Nanobody recognition of a strand edge on acylphosphatase

This site on acylphosphatase from Drosophilinae lies where the edge of a β-sheet meets a helix. Backbone groups, hydrophobic side chains and charges of both signs sit close together, so a nanobody must cover nonpolar surface while compensating polar groups for the water they lose. All structures and effects here are computed, not measured, and come from a model that predicts the complex and rates its interface.

Target sequence: MGIPDIRQLVTLDFEVYGHVQGLNLTKDTRDRCTKAGITGWVKNSKAGTIVGKMQGPKEEVEKMVTWLSSEGSPGCQIDRCELRNQGNLSRLDYKDFAIRF

Starting nanobody: QVQLVESGGGLVQAGGSLRLSCAASGSISIFNSMGWYRQAPGKQRELVAAITVYDFTLYADSVKGRFTISRGNAKNTVYLQMNSLSVEDTAVYYCAAQASPVVILTKNEKDYKYWGQGTQVTVSS

A model of the two together, with the target as the first chain:
């Protein structure tokens, strides 16, 4: 195979509800996204949720959505994951994945 | 009035396969998320699989790799392909749909407003 494989990039906004703050979920999200080549950001919201944006290869973003919707970091109790603004990208808008405040 | 109708249940030998179908009637809107729950005798109802209009999916750990949820071409239609069935998969399987205008992926059955009457799946050894 001599042809570079260019995976489809997607963008997605997310908000995770439940008992999700104070349990390293933002740190674990950053670490997992970084390893997966996903860029964007995550933060704790004033509403007690975790909110963020993920951009990256579709398969990797899907794995993150699954984890955020079901498991999360140890001790998290995930009620639901709300998804908004899903779309395709030709290039990433961020250089890394960062925790915001 | 929305009605969810399941089909495809029945008796199957262990190791076999079944495909469940669910279609909604009475709704003019597309549901943003639909899913399958199951309830075995004496147990609480549990999520099996969910799918959103973005095609994001969620599976129970016990069915991962064996079951596949998919959306049909018809509006508000979902399927559950169940492979490598075992006696522990014996249950009534329910189709469920959310009413939210926001796309939600969730294990919490309270987020699913509409429920079918269920279809029995029995796996014999």
């Amino acid at each position: 195979m001599g042809i570079p494989d260019i995976r489809q990039l997607v963008t997605l906004d997310f908000e995770v509800y439940g008992h999700v703050q104070g349990l390293n979920l933002t740190k674990d999200t950053r670490d997992r996204c970084t390893k997966a080549g996903i860029t964007g950001w995550v933060k704790n919201s004033k509403a007690g949720t975790i909110v963020g944006k993920m951009q990256g290869p579709k398969e990797e973003v899907e794995k993150m959505v699954t984890w955020l919707s079901s498991e999360g970091s140890p001790g998290c109790q995930i009620d639901r994951c709300e998804l908004r603004n899903q779309g395709n990208l030709s290039r990433l808008d961020y250089k890394d994945f960062a925790i915001r405040f | 009035q929305v009605q969810l109708v399941e089909s495809g249940g029945g008796l199957v030998q262990a190791g076999g396969s079944l495909r469940l179908s669910c279609a909604a009637s009475g709704s003019i809107s597309i549901f943003n998320s639909m899913g399958w729950y199951r309830q075995a005798p004496g147990k609480q109802r549990e999520l099996v699989a969910a799918i959103t209009v973005y095609d994001f999916t969620l599976y129970a750990d016990s069915v991962k790799g064996r079951f596949t949820i998919s959306r049909g071409n018809a509006k508000n239609t979902v399927y559950l392909q169940m492979n490598s069935l075992s006696v522990e998969d014996t249950a009534v399987y329910y189709c469920a749909a959310q009413a939210s205008p926001v796309v939600i992926l969730t294990k919490n059955e309270k987020d699913y407003k509409y429920w079918g009457q269920g279809t029995q799946v029995t796996v014999s050894s």

Residues are numbered sequentially along each chain, not by an antibody scheme. At the outset, the nanobody's CDR2 loop lies across the helix and neighbouring strands, while CDR3 follows the sheet edge, making backbone hydrogen bonds with target Cys81 and Leu83. Every mutation is in the nanobody, and each variant is built from and compared with the template, the best design so far.

1. Phe56Tyr adds a hydroxyl to a CDR2 ring that rests against target Leu12, Glu62, Val65 and Leu83. The mutation is predicted to be beneficial and enters the template. Tyr56 retains those neighbours and also reaches target Val61 and Gln86. Its ring probably preserves the hydrophobic fit while the hydroxyl suits the polar rim of the patch.

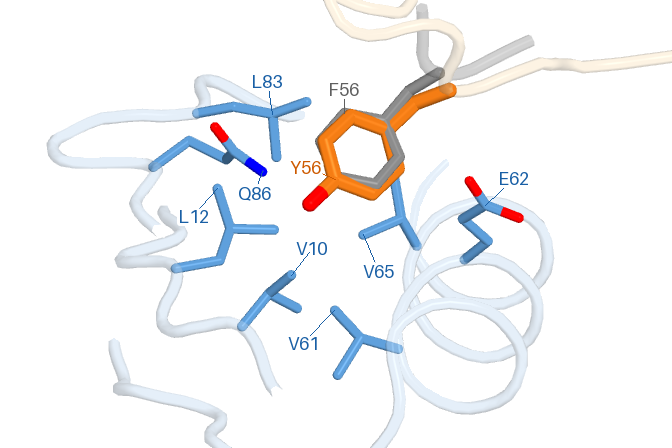
Phe56Tyr, with the old side chain in gray, the new one in orange, and target residues including Val61, Val65, Leu83 and Gln86 in blue. Here and below, any dashes link polar atoms that lie close in one sampled model; the description keeps to bonds found in a majority of the models.

2. Ser33Ala/Leu58Ile/Val103Ile/Asn108Lys spans all three CDRs. Ser33 has no stable target contact, Leu58 meets target Ser69 and Ser70, Val103 pairs with target Leu83, and Asn108 grazes target Asp79. The variant scores below the template. Ile103 keeps the pairing and Lys108 forms a salt bridge with Asp79, but Ile58 only skims the helix. This variant alone cannot assign the loss to any one mutation.

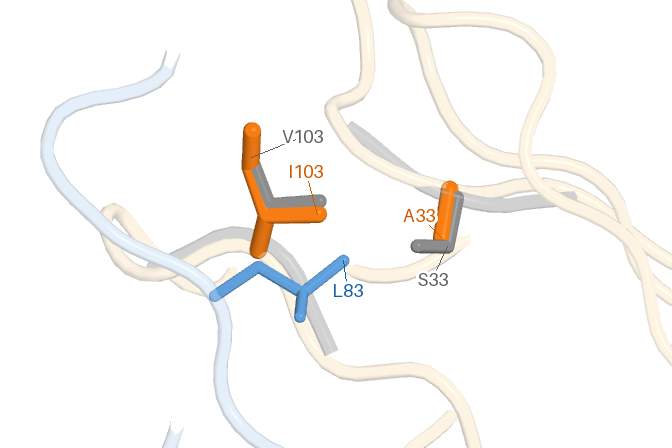
Val103Ile and Ser33Ala, shown with target Leu83.

3. Ser33Ala alone removes the hydroxyl from that CDR1 serine, which has no lasting partner on the target. The variant underperforms in silico. Ala33 likewise stays clear of the target, but nanobody Lys107 loses contact with target Ser70. The serine may support the binding loops indirectly, and its removal could have contributed to the preceding result.

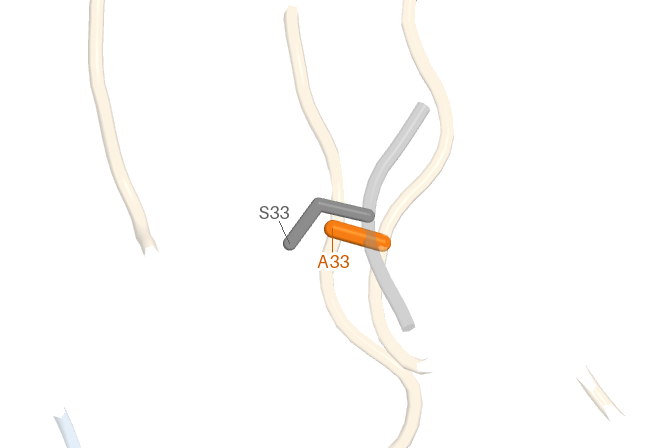
Ser33Ala, with no target residue near enough to be drawn.

4. Val102Tyr enlarges a CDR3 side chain lying against target Glu82 and Arg84. The predicted effect is deleterious. Tyr102 still touches Glu82 but in this variant leaves Arg84. A compact, β-branched residue may suit this strand-like stretch better than a large ring.

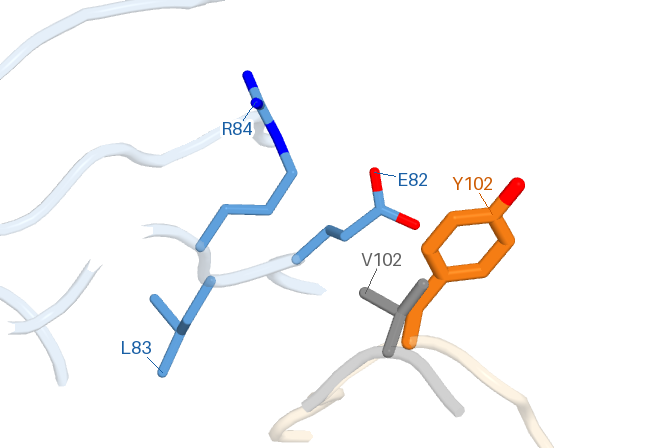
Val102Tyr beside target Glu82, Leu83 and Arg84.

5. Leu58Ile/Gln98Ile/Asn108Lys/Lys110Arg changes the CDR2 leucine beside target Ser69 and Ser70, the CDR3 asparagine that brushes target Asp79, and two CDR3 residues without persistent contacts. It outperforms the template in silico, and all four mutations are carried forward. Ile58 touches target Thr66 as well as both serines, Lys108 settles against Asp79, and Ile98 and Arg110 remain disengaged. Broader helix coverage and a positive charge near an aspartate may help, but neither is isolated, and both mutations also occur in the lower-scoring variant 2.

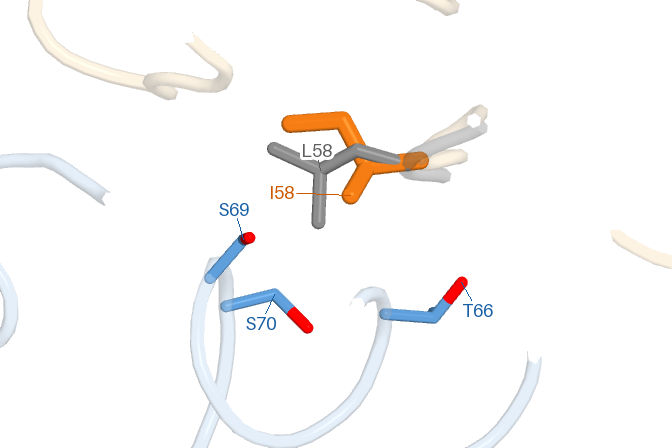
Leu58Ile beside target Thr66, Ser69 and Ser70.

6. Val103Thr exchanges a methyl for a hydroxyl where CDR3 both leans on target Leu83 and hydrogen-bonds to its backbone. This variant scores below the template. The backbone bond survives, but the packing disappears. Because threonine nearly matches valine in shape, the likely cost is polarity beside a hydrophobic partner.

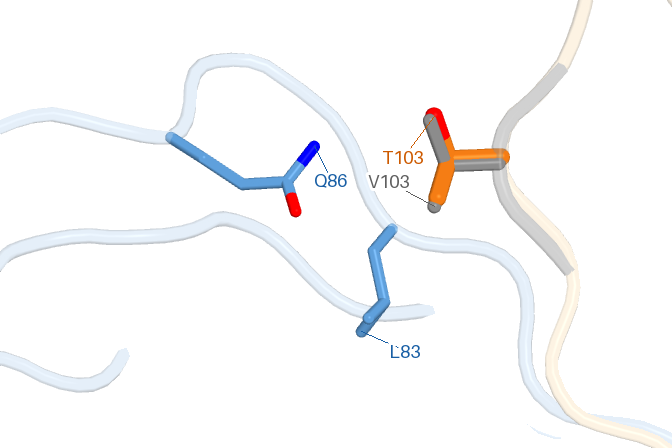
Val103Thr with target Leu83 and Gln86.

7. Tyr54Gly/Tyr56Arg/Val102Ile/Val103Ile replaces two CDR2 rings, one touching target Gln86 and the other covering the patch around target Val65, and lengthens the valines facing target Glu82 and Leu83. The combination is predicted to be strongly deleterious. The model cannot place the nanobody reliably, so no new contacts can be described. Removing both rings and bringing a charge to a largely nonpolar patch is a plausible cause, although the effects cannot be separated.

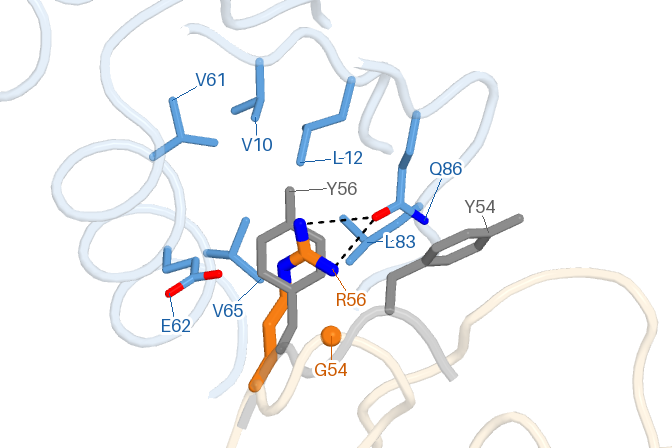
Tyr56Arg and Tyr54Gly, with target residues including Leu12, Val65, Leu83 and Gln86.

8. Val103Tyr puts an aromatic ring in place of the valine paired with target Leu83. It underperforms in silico. Tyr103 maintains both the backbone bond and the packing and extends to target Gln86, while nanobody Lys107 gains a backbone bond with target Asp79. In CDR2, however, Tyr56 loses Gln86 and Ile58 loses target Thr66, suggesting that the added bulk disturbs the neighbouring loop.

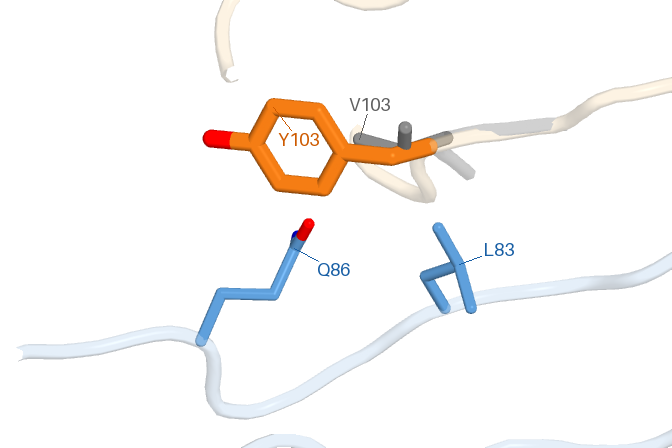
Val103Tyr with target Leu83 and Gln86.

9. Tyr56Leu substitutes an aliphatic side chain for the ring that contacts target Leu12, Val61, Glu62, Val65, Leu83 and Gln86. The variant scores far below the template. Leu56 retains only Glu62, Val65 and Leu83. Hydrophobicity alone appears insufficient, probably because leucine lacks the reach and flat face of tyrosine.

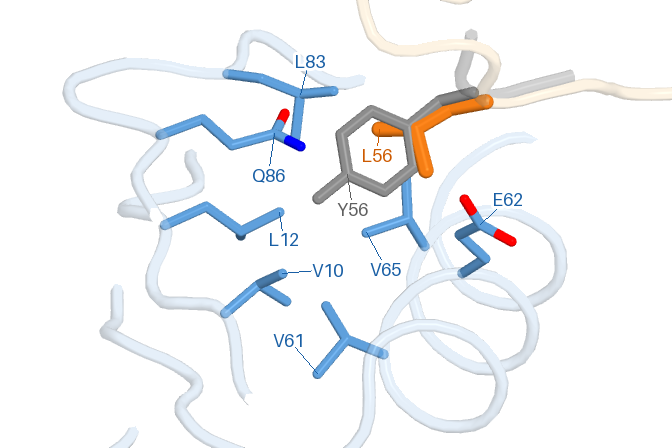
Tyr56Leu amid target residues including Leu12, Glu62, Val65 and Leu83.

10. Lys108Tyr removes the charge from a CDR3 residue resting on target Asp79. The mutation is predicted to be deleterious. Tyr108 makes only glancing contact with the aspartate, which suggests that a flexible, positive side chain complements this carboxylate better than a neutral ring does.

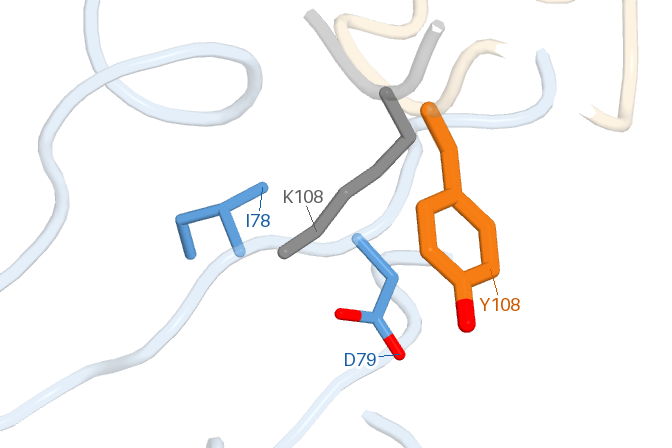
Lys108Tyr near target Ile78 and Asp79.

11. Tyr54Phe takes the hydroxyl off the CDR2 ring that touches target Gln86. The result scores below the template. Phe54 still meets Gln86, so the contacts do not explain the loss, though a polar group may be preferred here.

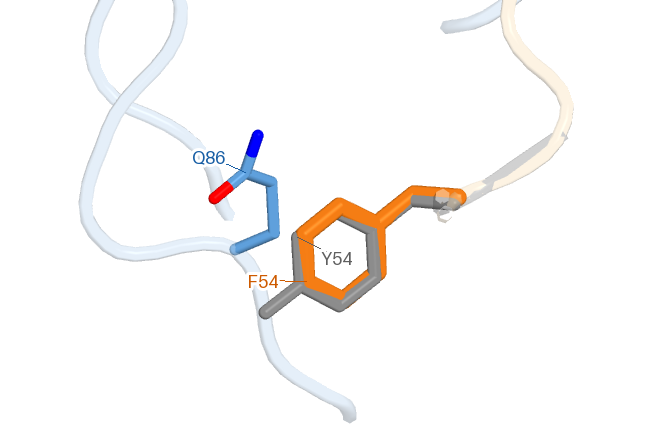
Tyr54Phe beside target Gln86.

12. Pro101Glu replaces a CDR3 proline that has no sustained contact with the target. The change is predicted to be neutral, and the template keeps proline. Glu101 finds no partner either, consistent with a position outside the interface.

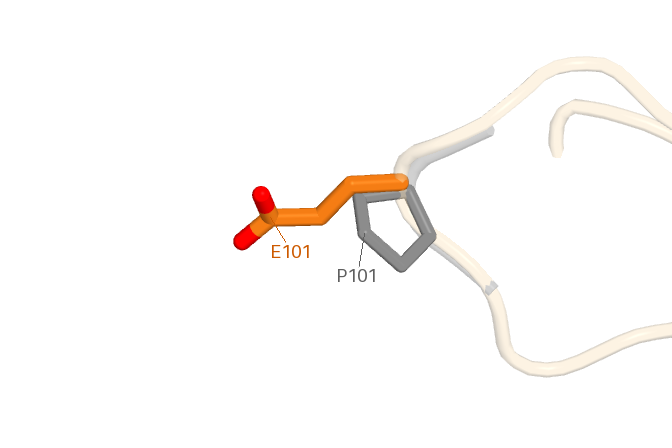
Pro101Glu, with no target residue close enough to appear.

13. Tyr56Phe/Val102Tyr/Ile104Glu/Thr106Asn alters the ring on the hydrophobic patch and three CDR3 residues. In the template, Val102 touches target Glu82, Ile104 and Thr106 lie against target Arg80, and Thr106 hydrogen-bonds to the backbone of target Asp79. The variant underperforms by a wide margin in silico. Phe56 gives up target Val61 and Gln86, Asn106 lacks the hydrogen bond, and Tyr102 touches Glu82 and target Arg84. Glu104 forms a salt bridge with Arg80 but also approaches the like charge of Glu82. Nanobody Lys107 trades its contact with target Ser70 for a backbone bond to Asp79. Several losses probably combine to outweigh these gains.

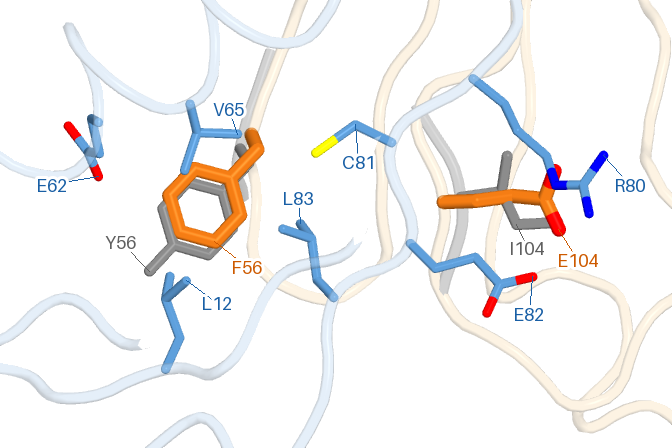
Tyr56Phe and Ile104Glu, with target residues including Val65, Arg80, Glu82 and Leu83.

14. Tyr56Asn places a short amide where tyrosine spans the target's helix and strands, from Val61 to Gln86. A strongly deleterious effect is predicted. Asn56 reaches only target Val65, and nanobody Ile58 parts from target Thr66. Polarity evidently cannot stand in for the ring, and the substitutions at this position together suggest that both ring and hydroxyl matter.

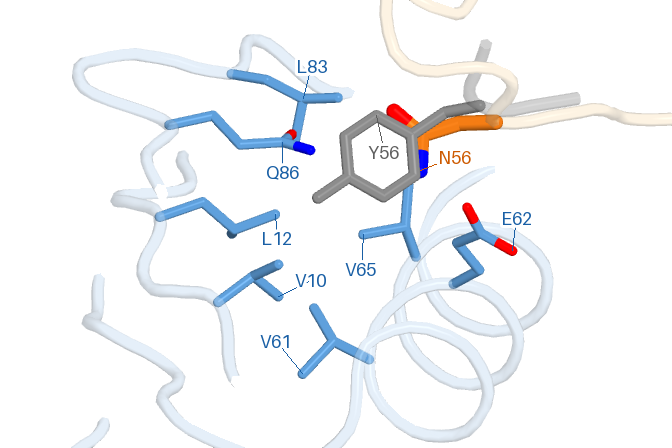
Tyr56Asn amid target residues including Val61, Val65, Leu83 and Gln86.

15. Asp111Phe replaces a CDR3 carboxylate that lightly touches target Asp79 and Arg80. The variant scores above the template and succeeds it. Phe111 lies against both residues, and nanobody Arg110 now forms a salt bridge with Asp79. The ring probably adds contact surface, while removing a negative charge may ease repulsion from Asp79 and free the arginine to pair with it.

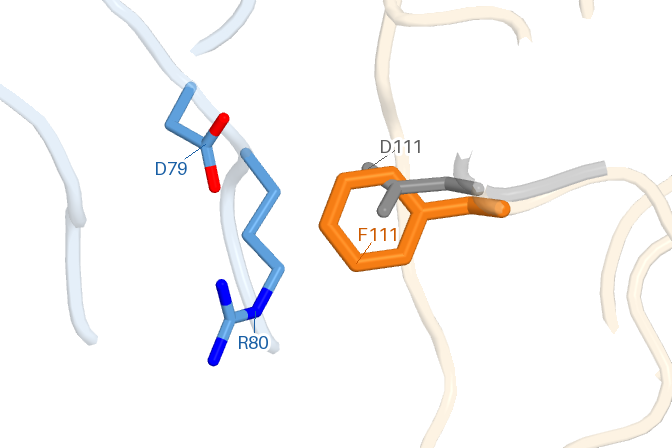
Asp111Phe beside target Asp79 and Arg80.

16. Tyr56Leu/Val102Thr/Val103Ile/Phe111Lys changes four interface residues. Tyr56 covers its patch and now hydrogen-bonds to target Gln86, Val102 meets target Glu82 and Arg84, Val103 pairs with target Leu83, and Phe111 covers target Asp79 and Arg80. This combination scores far below the template. Leu56 covers less of the patch, Thr102 loses Arg84, and Ile103 preserves the pairing. Lys111 forms a salt bridge with Asp79 but sits near the positive Arg80. Given its large effect alone in variant 9, Tyr56Leu likely explains much of the decline.

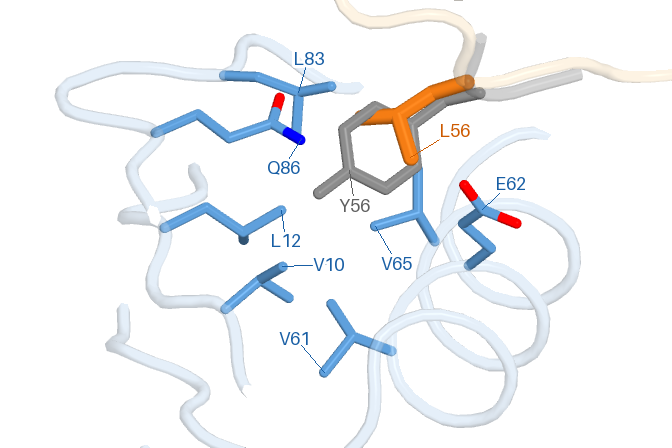
Tyr56Leu with target residues including Glu62, Val65, Leu83 and Gln86.

17. Tyr54Asn shortens the CDR2 side chain adjoining target Gln86. The prediction is neutral, so tyrosine stays. Asn54 touches and hydrogen-bonds to Gln86, while nanobody Tyr56 loses both its bond and its packing with that residue. One interaction seems simply to replace another.

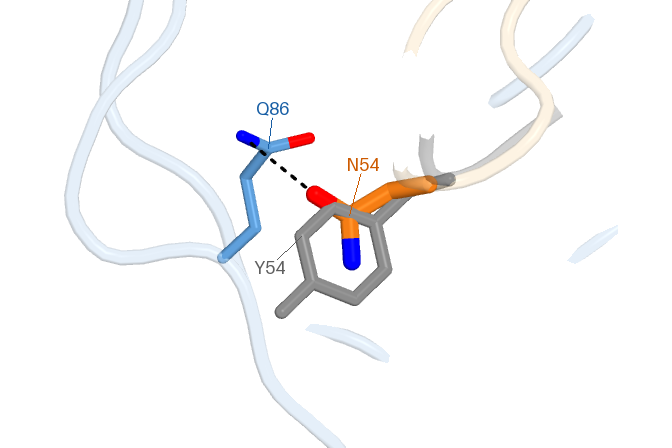
Tyr54Asn beside target Gln86.

The best design overall is variant 15, which carries Phe56Tyr/Leu58Ile/Gln98Ile/Asn108Lys/Lys110Arg/Asp111Phe. It scores far above the starting nanobody, and its interface is predicted with confidence.

Final nanobody: QVQLVESGGGLVQAGGSLRLSCAASGSISIFNSMGWYRQAPGKQRELVAAITVYDYTIYADSVKGRFTISRGNAKNTVYLQMNSLSVEDTAVYYCAAIASPVVILTKKERFYKYWGQGTQVTVSS

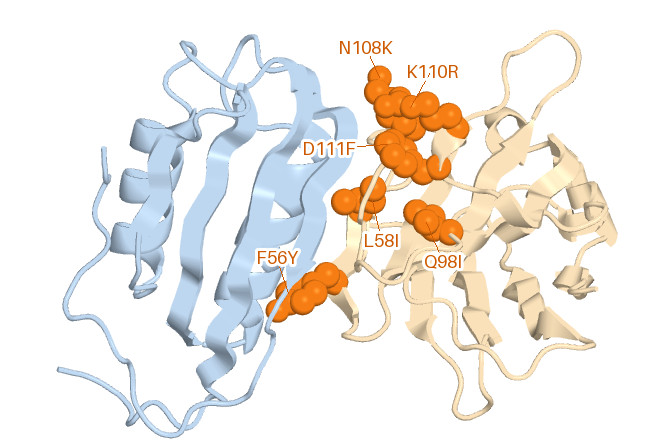
The final complex, with the target in pale blue, the nanobody in pale orange, and side chains that differ from the start as orange spheres.

The predictions favor a binder that covers the hydrophobic patch around target Leu12, Val61, Val65 and Leu83 with tyrosine at position 56. Phenylalanine does less well there, and leucine and asparagine far less well. Nearby, binder position 54 accepts polar tyrosine or asparagine better than phenylalanine, while Thr57 and Ile58 meet the helix at target Thr66.

Along the sheet edge, the favored design keeps backbone bonds from binder Val103 and Leu105 to target Leu83 and Cys81, with Ile104 and Thr106 against target Arg80. Compact valine is preferred over tyrosine at binder positions 102 and 103, and over threonine at 103. Around target Asp79, the predictions favor lysine at 108 and phenylalanine at 111, accompanied by a salt bridge from Arg110. They also favor retaining binder Ser33 despite its lack of stable contact. Charges at 104 or 111 call for caution, because the target's Asp79, Arg80 and Glu82 lie so close together that a side chain pairing with one can be repelled by its neighbour.